Engineer: The target is a TfoX N-terminal domain-containing protein from Bacillota.

Target sequence: MAYEELCIVQEWLDGLKDLDVSVKKMFGCYCLYCDGQAVGWIHDSVLSLREVGLDYLPDDIKRPAFEDKIQELVIPLDYVNAEWLPKAVQDTANIRRKS

Starting nanobody, numbered sequentially along the chain: EVQLVESGGGLVQPGGSLRLSCAASGFTPEVSYYIHWVRRAPGKGEELVARISPFAGITYYADSVKGRFTISADISKNTAYLQMNSLRVEDTAVYYCARLEMDWSEDDPIVASLHWGQGTLVTVSS

Here is the predicted structure of the unmutated complex.
Amino acid sequence: MAYEELCIVQEWLDGLKDLDVSVKKMFGCYCLYCDGQAVGWIHDSVLSLREVGLDYLPDDIKRPAFEDKIQELVIPLDYVNAEWLPKAVQDTANIRRKS
Amino acid sequence: EVQLVESGGGLVQPGGSLRLSCAASGFTPEVSYYIHWVRRAPGKGEELVARISPFAGITYYADSVKGRFTISADISKNTAYLQMNSLRVEDTAVYYCARLEMDWSEDDPIVASLHWGQGTLVTVSS
Repeated sequence: MAYEELCIVQEWLDGLKDLDVSVKKMFGCYCLYCDGQAVGWIHDSVLSLREVGLDYLPDDIKRPAFEDKIQELVIPLDYVNAEWLPKAVQDTANIRRKS
Repeated sequence: EVQLVESGGGLVQPGGSLRLSCAASGFTPEVSYYIHWVRRAPGKGEELVARISPFAGITYYADSVKGRFTISADISKNTAYLQMNSLRVEDTAVYYCARLEMDWSEDDPIVASLHWGQGTLVTVSS
């Protein structure tokens, strides 16, 4: 269990190796930070990235809504090496910092 | 203040089923949250059994319960459930629900609090 969980988190971190990212373990999941700004959560094999209005993401990314508002994007591990992923993480951090 | 009320525990034979419920009240409106089911067997530490993020539609299961347990949530009733099928003696434990609130309006959403229910005993025995 613990080794598999660490391997999955490390795969996400490896995909983001060119960014200043870190994680903080929080009761069964990991909060993801970029440039010191919280941007989302890694849990199981997914990254839940805070919704900030990025317009370049694939249409098949799940966007669950609460009261007609999208809070987080659900990014499966299949996208860990996608060219847009580091940009999405960095842009999310930049947008959250300015809000 | 957040209150969590668990129910559905009991005594059941191996191979049986139980459905646990965790009803929440007093929670912070309009924040993201995670519901966890955690169990503690006698003489053992806490084990995360399952987690759900109702707003993201994401679930997690410990390997020991995958395929046998199903977590779900009814947002309109503020209630989470753990359906436990094909129960084994090693599933015997006190089961707790825990709610972690995530407030994205804060600069650091980790300031949300973690809240626990009272626990419900599940005993699997012949």

Analyst: Every structure and binding outcome here is a computational prediction rather than a measurement.

Engineer: Binder I58, in CDR2, rests against target H43, V46 and V74. Does the nanobody bind better with I58V?

Analyst: No, predicted binding is about the same. The shorter valine keeps only target V46, suggesting the other two contacts add little. The starting design remains the parent sequence.

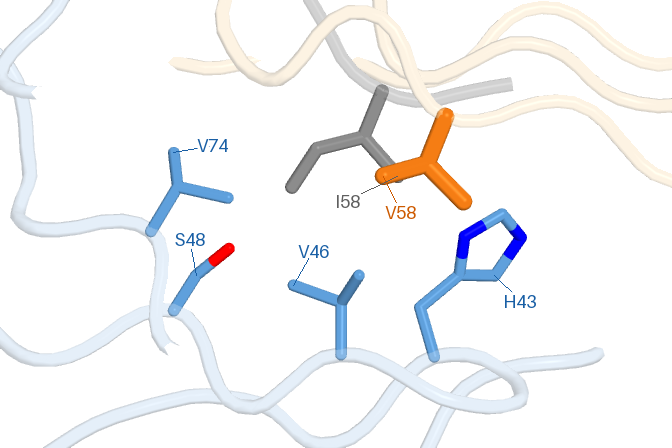
I58V beside target H43, V46 and V74, with the old side chain gray, the new one orange and target residues blue. Each close-up shows one of several predicted models, with close polar atoms joined by dashes; the discussion ignores those that don't recur across predictions.

Engineer: Say whether I58L, replacing that same isoleucine, raises binding.

Analyst: It doesn't; predicted binding is flat, so the parent sequence stays. Leucine reaches target H43 and V46, and binder R51 gains a salt bridge to target D44. Position 58 seems tolerant of different hydrophobic shapes.

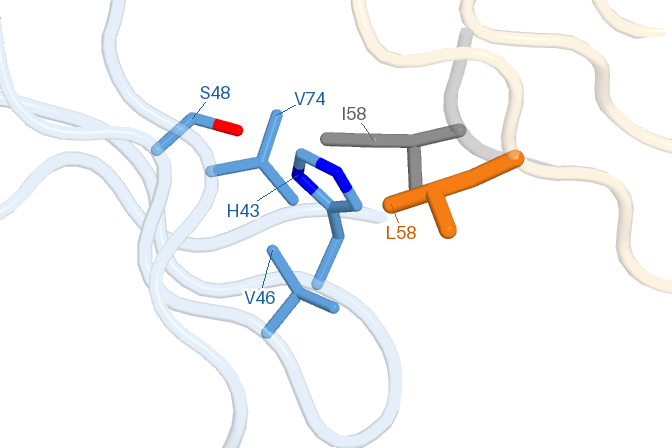
I58L with target H43, V46, S48 and V74.

Engineer: In CDR2, R51 touches target H43 and hydrogen-bonds to the target's G28 backbone. In CDR3, D108 grazes target Y33. Do R51D and D108G make the binder stick better?

Analyst: Yes, they improve predicted binding, and this mutant becomes the parent sequence. In a shifted pose, D51 touches target H43 despite the like charge of target D44 nearby, and G108 grazes target A38. Binder Y34 and H36 gain hydrogen bonds to target W41 and H43, respectively. Smaller side chains may allow this seating, but neither edit can be credited alone.

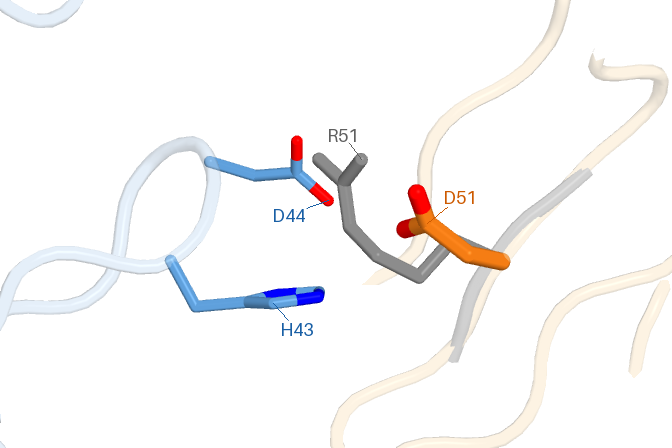
R51D near target H43 and D44, with the old binder laid onto the new pose.

Engineer: In CDR1, S32 hydrogen-bonds to target E72, while binder D51 touches target H43. Would you expect S32M with D51Q to help engagement?

Analyst: No, they should hinder it greatly. No reliable pose emerges, so new contacts are unknown. Methionine lacks serine's hydroxyl, which may matter, but either edit could be responsible.

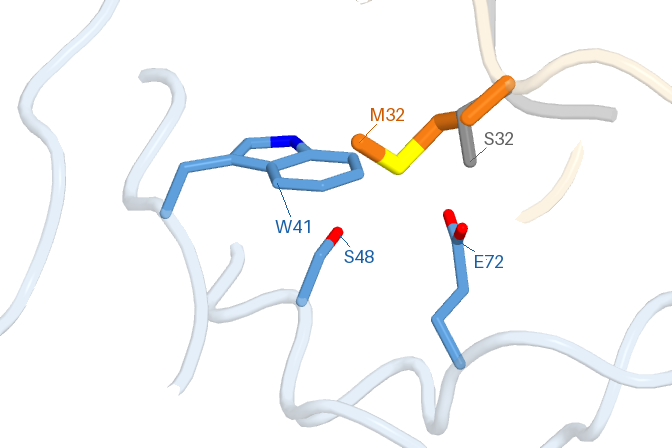
S32M near target W41, S48 and E72, with the mutant laid onto the earlier pose.

Engineer: In CDR3, P109 lies against target C31, G40 and W41. Is binding better with P109D?

Analyst: Yes, it is predicted to be far better, and the edit joins the parent sequence. The pose shifts, D109 hydrogen-bonds to target Y33, and binder I110 picks up target C31. Aspartate is a good partner for a tyrosine hydroxyl, and removing proline may also let the loop settle differently.

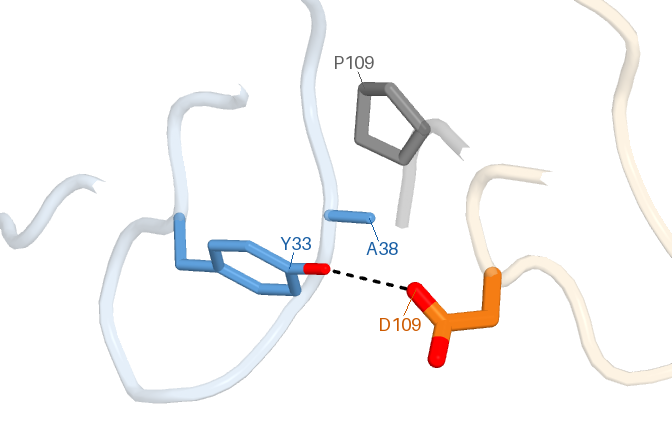
P109D near target Y33 and A38, with the old binder laid onto the new pose.

Engineer: Also in CDR3, M102 touches target C29 and W41. Binder W104 covers target A38, V39, G40, W41 and R50 and hydrogen-bonds to E72. Say whether M102F with W104M raises binding.

Analyst: It doesn't; it sharply lowers predicted binding. The pose shifts, and although F102 keeps both partners, M104 retains only target R50. Losing tryptophan's broad ring and hydrogen-bond donor is a plausible cause, though M102F may contribute.

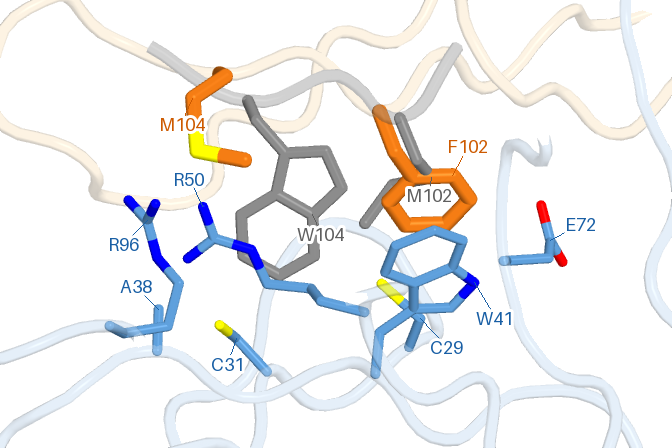
W104M and M102F with target C29, A38, W41, R50 and E72.

Engineer: Binder G108 skims target A38, R50 and R96. Does G108T, paired with W104M at that same tryptophan, make the binder stick better?

Analyst: No, predicted binding is much worse. M104 touches target W41, R50 and E72 and makes a backbone hydrogen bond with R50, while T108 makes only glancing contacts. Methionine again misses target A38 through G40 and the E72 hydrogen bond, which may explain the loss.

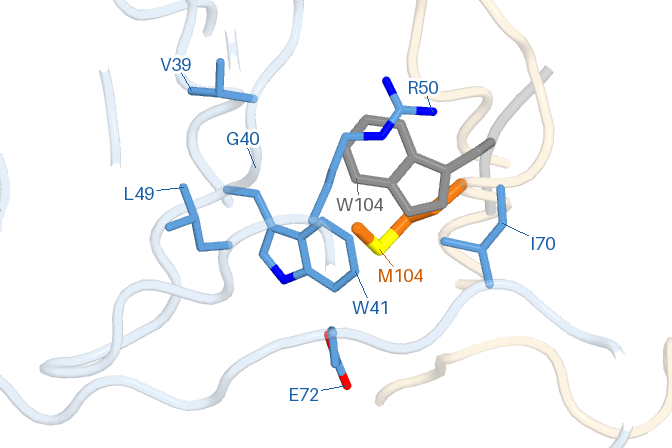
W104M with target V39, G40, W41, R50 and E72.

Engineer: In CDR3, A112 touches target M26 and F27. Would you expect A112V to help, with W104I replacing the tryptophan over target A38 through W41?

Analyst: No, the pair should strongly hinder engagement. In an altered pose, I104 touches only target R97, and V112 meets target M26, C31 and W41. Binder Y34 and H36 lose their hydrogen bonds. Hydrophobicity alone seems insufficient at 104, although these paired edits cannot prove it.

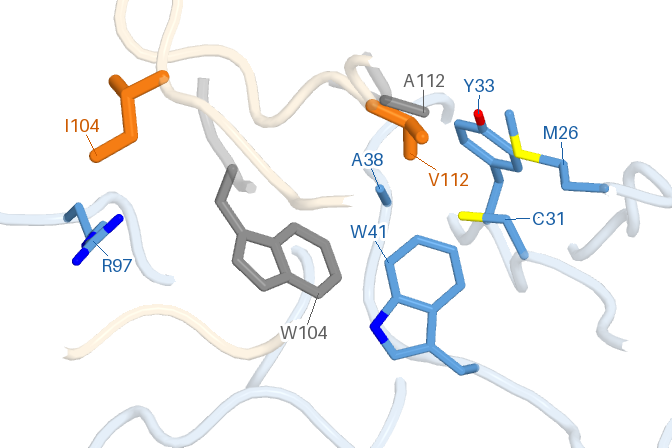
W104I and A112V near target M26, C31, W41 and R97, with the old binder laid onto the new pose.

Engineer: Binder I58 now touches only target V46, and A112 still meets target M26 and F27. Is binding better with I58F and A112M?

Analyst: No, it is predicted to be about the same, so neither edit is kept. F58 extends to target V74 and P76, and M112 keeps alanine's partners. Both sites apparently accept bulk without rewarding it.

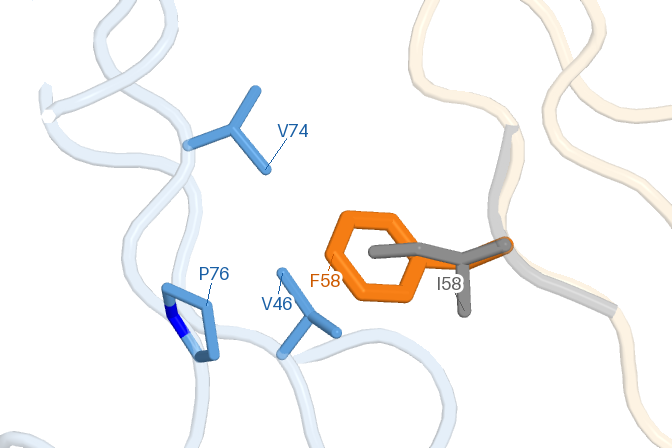
I58F with target V46, V74 and P76.

Engineer: With binder I58 on target V46 and binder M102 on target C29 and W41, say whether I58L plus M102Y raises binding.

Analyst: It doesn't; computed binding falls steeply. L58 adds target V74, but Y102 loses target C29, the pose moves, and the hydrogen bonds to target W41 and H43 disappear. Since I58L is neutral in the starting design, the likelier cause is a rigid ring replacing flexible methionine.

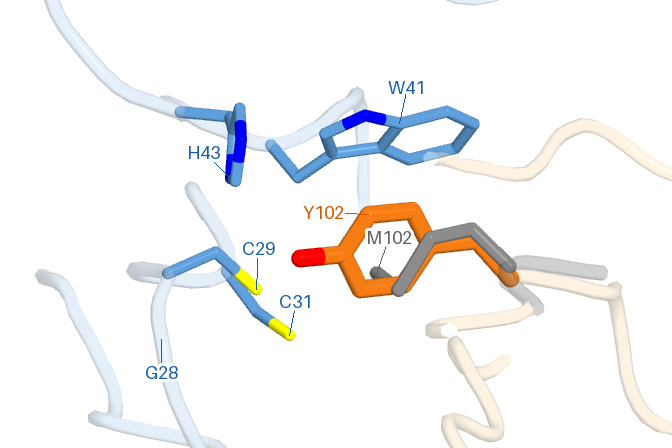
M102Y with target C29, C31, W41 and H43.

Engineer: In CDR1, V31 just brushes target F66. Does V31T make the binder stick better, with M102K replacing the methionine on target C29 and W41?

Analyst: No, predicted binding is far worse. T31 meets target P64, K102 keeps only target W41, and binder Y34 loses its hydrogen bonds. A charge probably suits this nonpolar patch poorly, though M102K is not isolated.

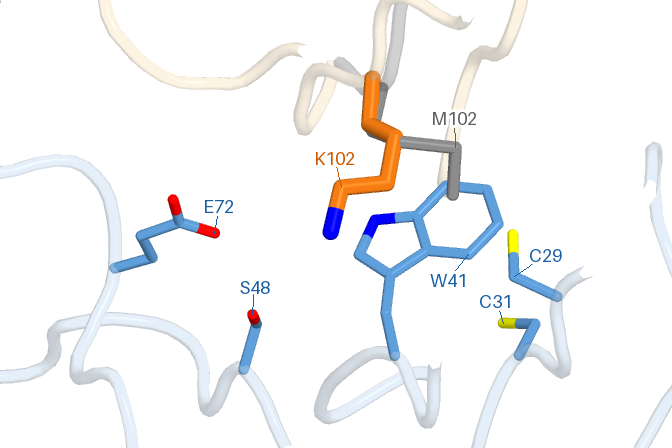
M102K with target C29, C31, W41 and E72.

Engineer: In CDR1, E30 touches target K69 and sits near the like charge of target D68. Would you expect E30S to help, with V31L replacing the valine by target F66?

Analyst: Yes, they are predicted to help, and both enter the parent sequence. S30 only skims target F66 and K69, while L31 nestles against target P64, A65, F66 and Q71. The gain may reflect fuller packing, less repulsion or both.

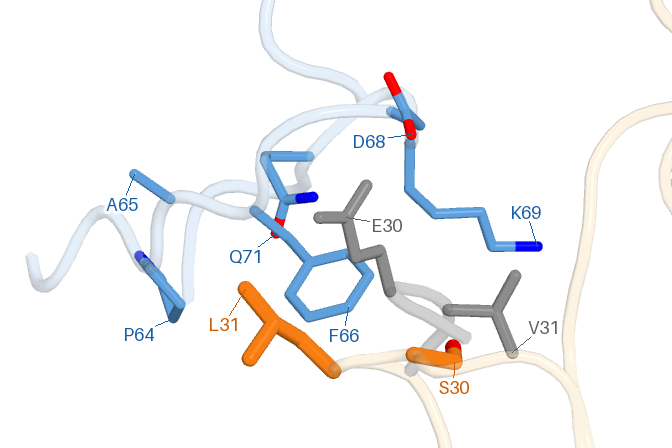
E30S and V31L with target P64, A65, F66, D68, K69 and Q71.

Engineer: In CDR1, Y34 hydrogen-bonds to target W41 and leans on H43. Binder D51 sits near target D44. Is binding better with Y34Q and D51T?

Analyst: No, it is predicted to be far worse. Q34 still touches target H43 and T51 grazes it, but the hydrogen bonds to target W41 and H43 are gone. That loss seems to outweigh any relief of charge repulsion.

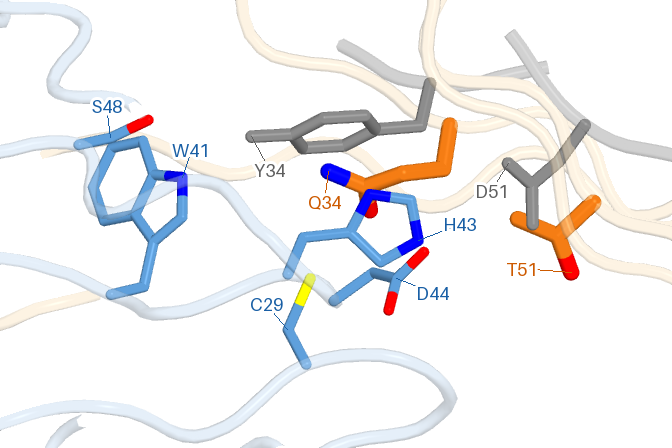
Y34Q and D51T with target W41, H43 and D44.

Engineer: At those same two residues, say whether Y34F with D51R raises binding.

Analyst: It doesn't; it lowers predicted binding. F34 touches target C29 and H43, and R51 forms a salt bridge with target D44. Yet phenylalanine has no hydroxyl for target W41, and binder H36 loses its hydrogen bond too. The salt bridge apparently cannot compensate.

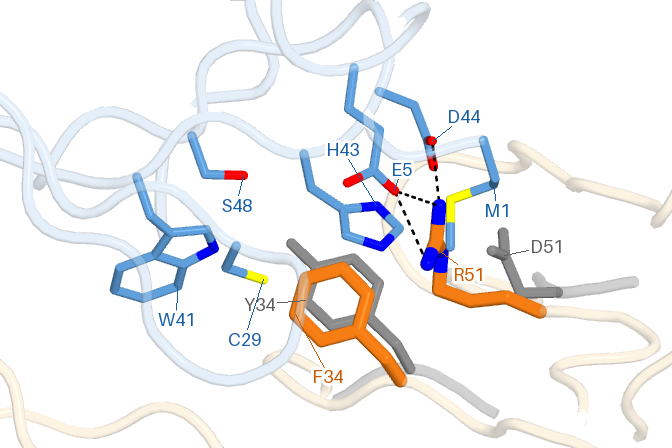
Y34F and D51R with target C29, W41, H43 and D44.

Engineer: Does Y34L alone, replacing the tyrosine on target W41 and H43, make the binder stick better?

Analyst: No, it makes predicted binding much worse. L34 touches target C29 and H43 without bonding to W41, and binder L100 and A112 lose target F27. This isolates the tyrosine's importance, probably through both ring and hydroxyl.

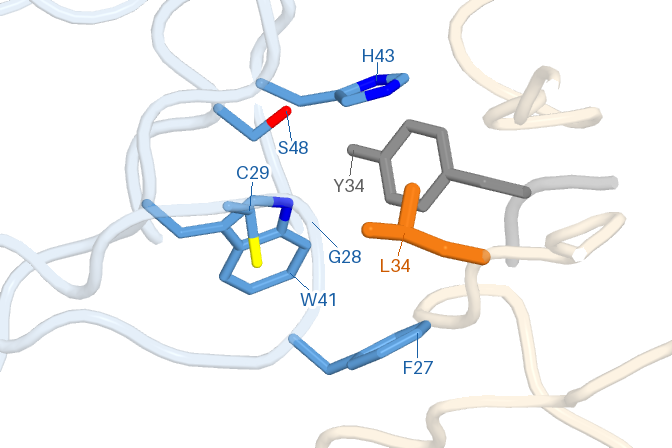
Y34L with target F27, C29, W41 and H43.

Engineer: P29 in CDR1 rests on target F66, and L100 in CDR3 on target F27. Would you expect P29S with L100G to help?

Analyst: No, they should hinder engagement severely. S29 keeps target F66 and adds a hydrogen bond to E67, but G100 makes no lasting contact. Glycine may cost both packing and loop stiffness, though losing proline could also matter.

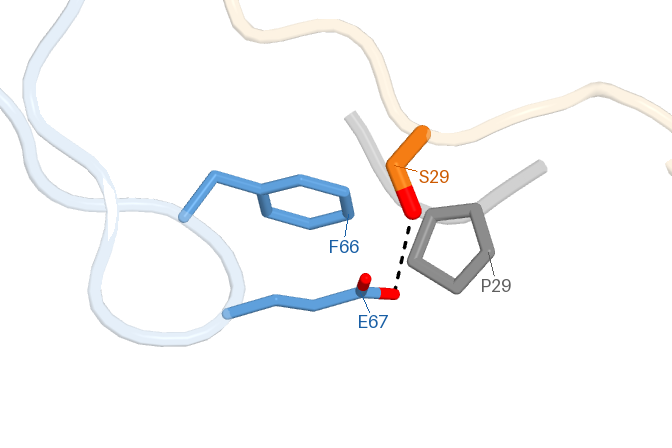
P29S with target F66 and E67.

Engineer: In CDR3, I110 lies against target C31, A38, G40 and W41, and L114 against target F27. Is binding better with I110D and L114I?

Analyst: No, it is predicted to be far worse. I114 touches target M26 and F27, but D110 finds no stable partner, and the shifted pose loses the hydrogen bonds to target W41 and H43. The cost of burying a charge on nonpolar surface is the likely reason.

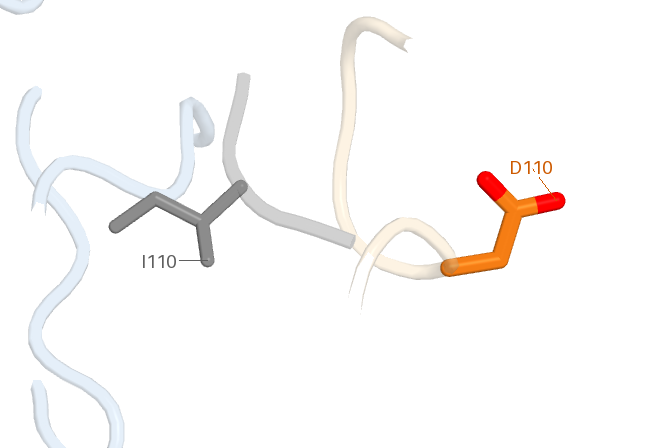
I110D, with the old binder laid onto the new pose and no target residue close enough to draw.

Engineer: Which design is best overall?

Analyst: The mutant carrying E30S, V31L, R51D, D108G and P109D has a confidently modelled interface and is predicted to bind far better than the start.

Its sequence: EVQLVESGGGLVQPGGSLRLSCAASGFTPSLSYYIHWVRRAPGKGEELVADISPFAGITYYADSVKGRFTISADISKNTAYLQMNSLRVEDTAVYYCARLEMDWSEDGDIVASLHWGQGTLVTVSS

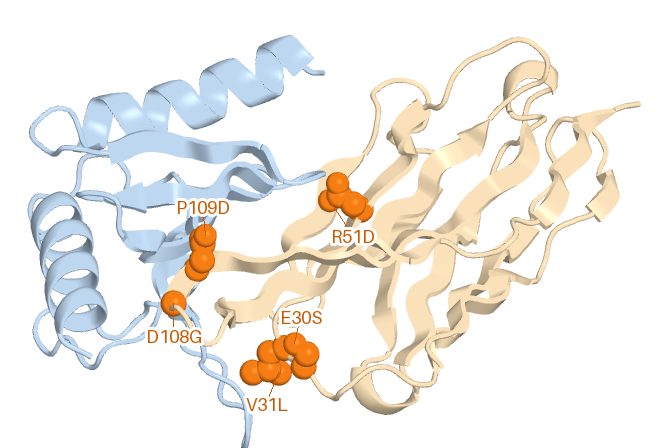
The final complex, with the target pale blue, the binder pale orange and side chains that differ from the start as orange spheres.

Engineer: What does this target want from a binder?

Analyst: The predictions favor a hydrophobic CDR3 core around target W41, with broad W104, flexible M102 and branched I110, while binder L100, A112 and L114 cover target F27. They also favor hydrogen bonds from binder Y34 to target W41, binder H36 to target H43, binder D109 to target Y33, and binder S32 and W104 to target E72. On the binder, S30 with L31 suits the target's F66 loop, D51 with G108 is favored as a pair, and position 58 accepts varied hydrophobic residues.

They disfavor replacing binder Y34 or W104, rings or charge at 102, charge at 110, bulk at 32 and glycine at 100, although only the Y34 warning rests on a single edit. An added salt bridge or peripheral contact does not appear to repay disturbing the central packing and hydrogen bonds.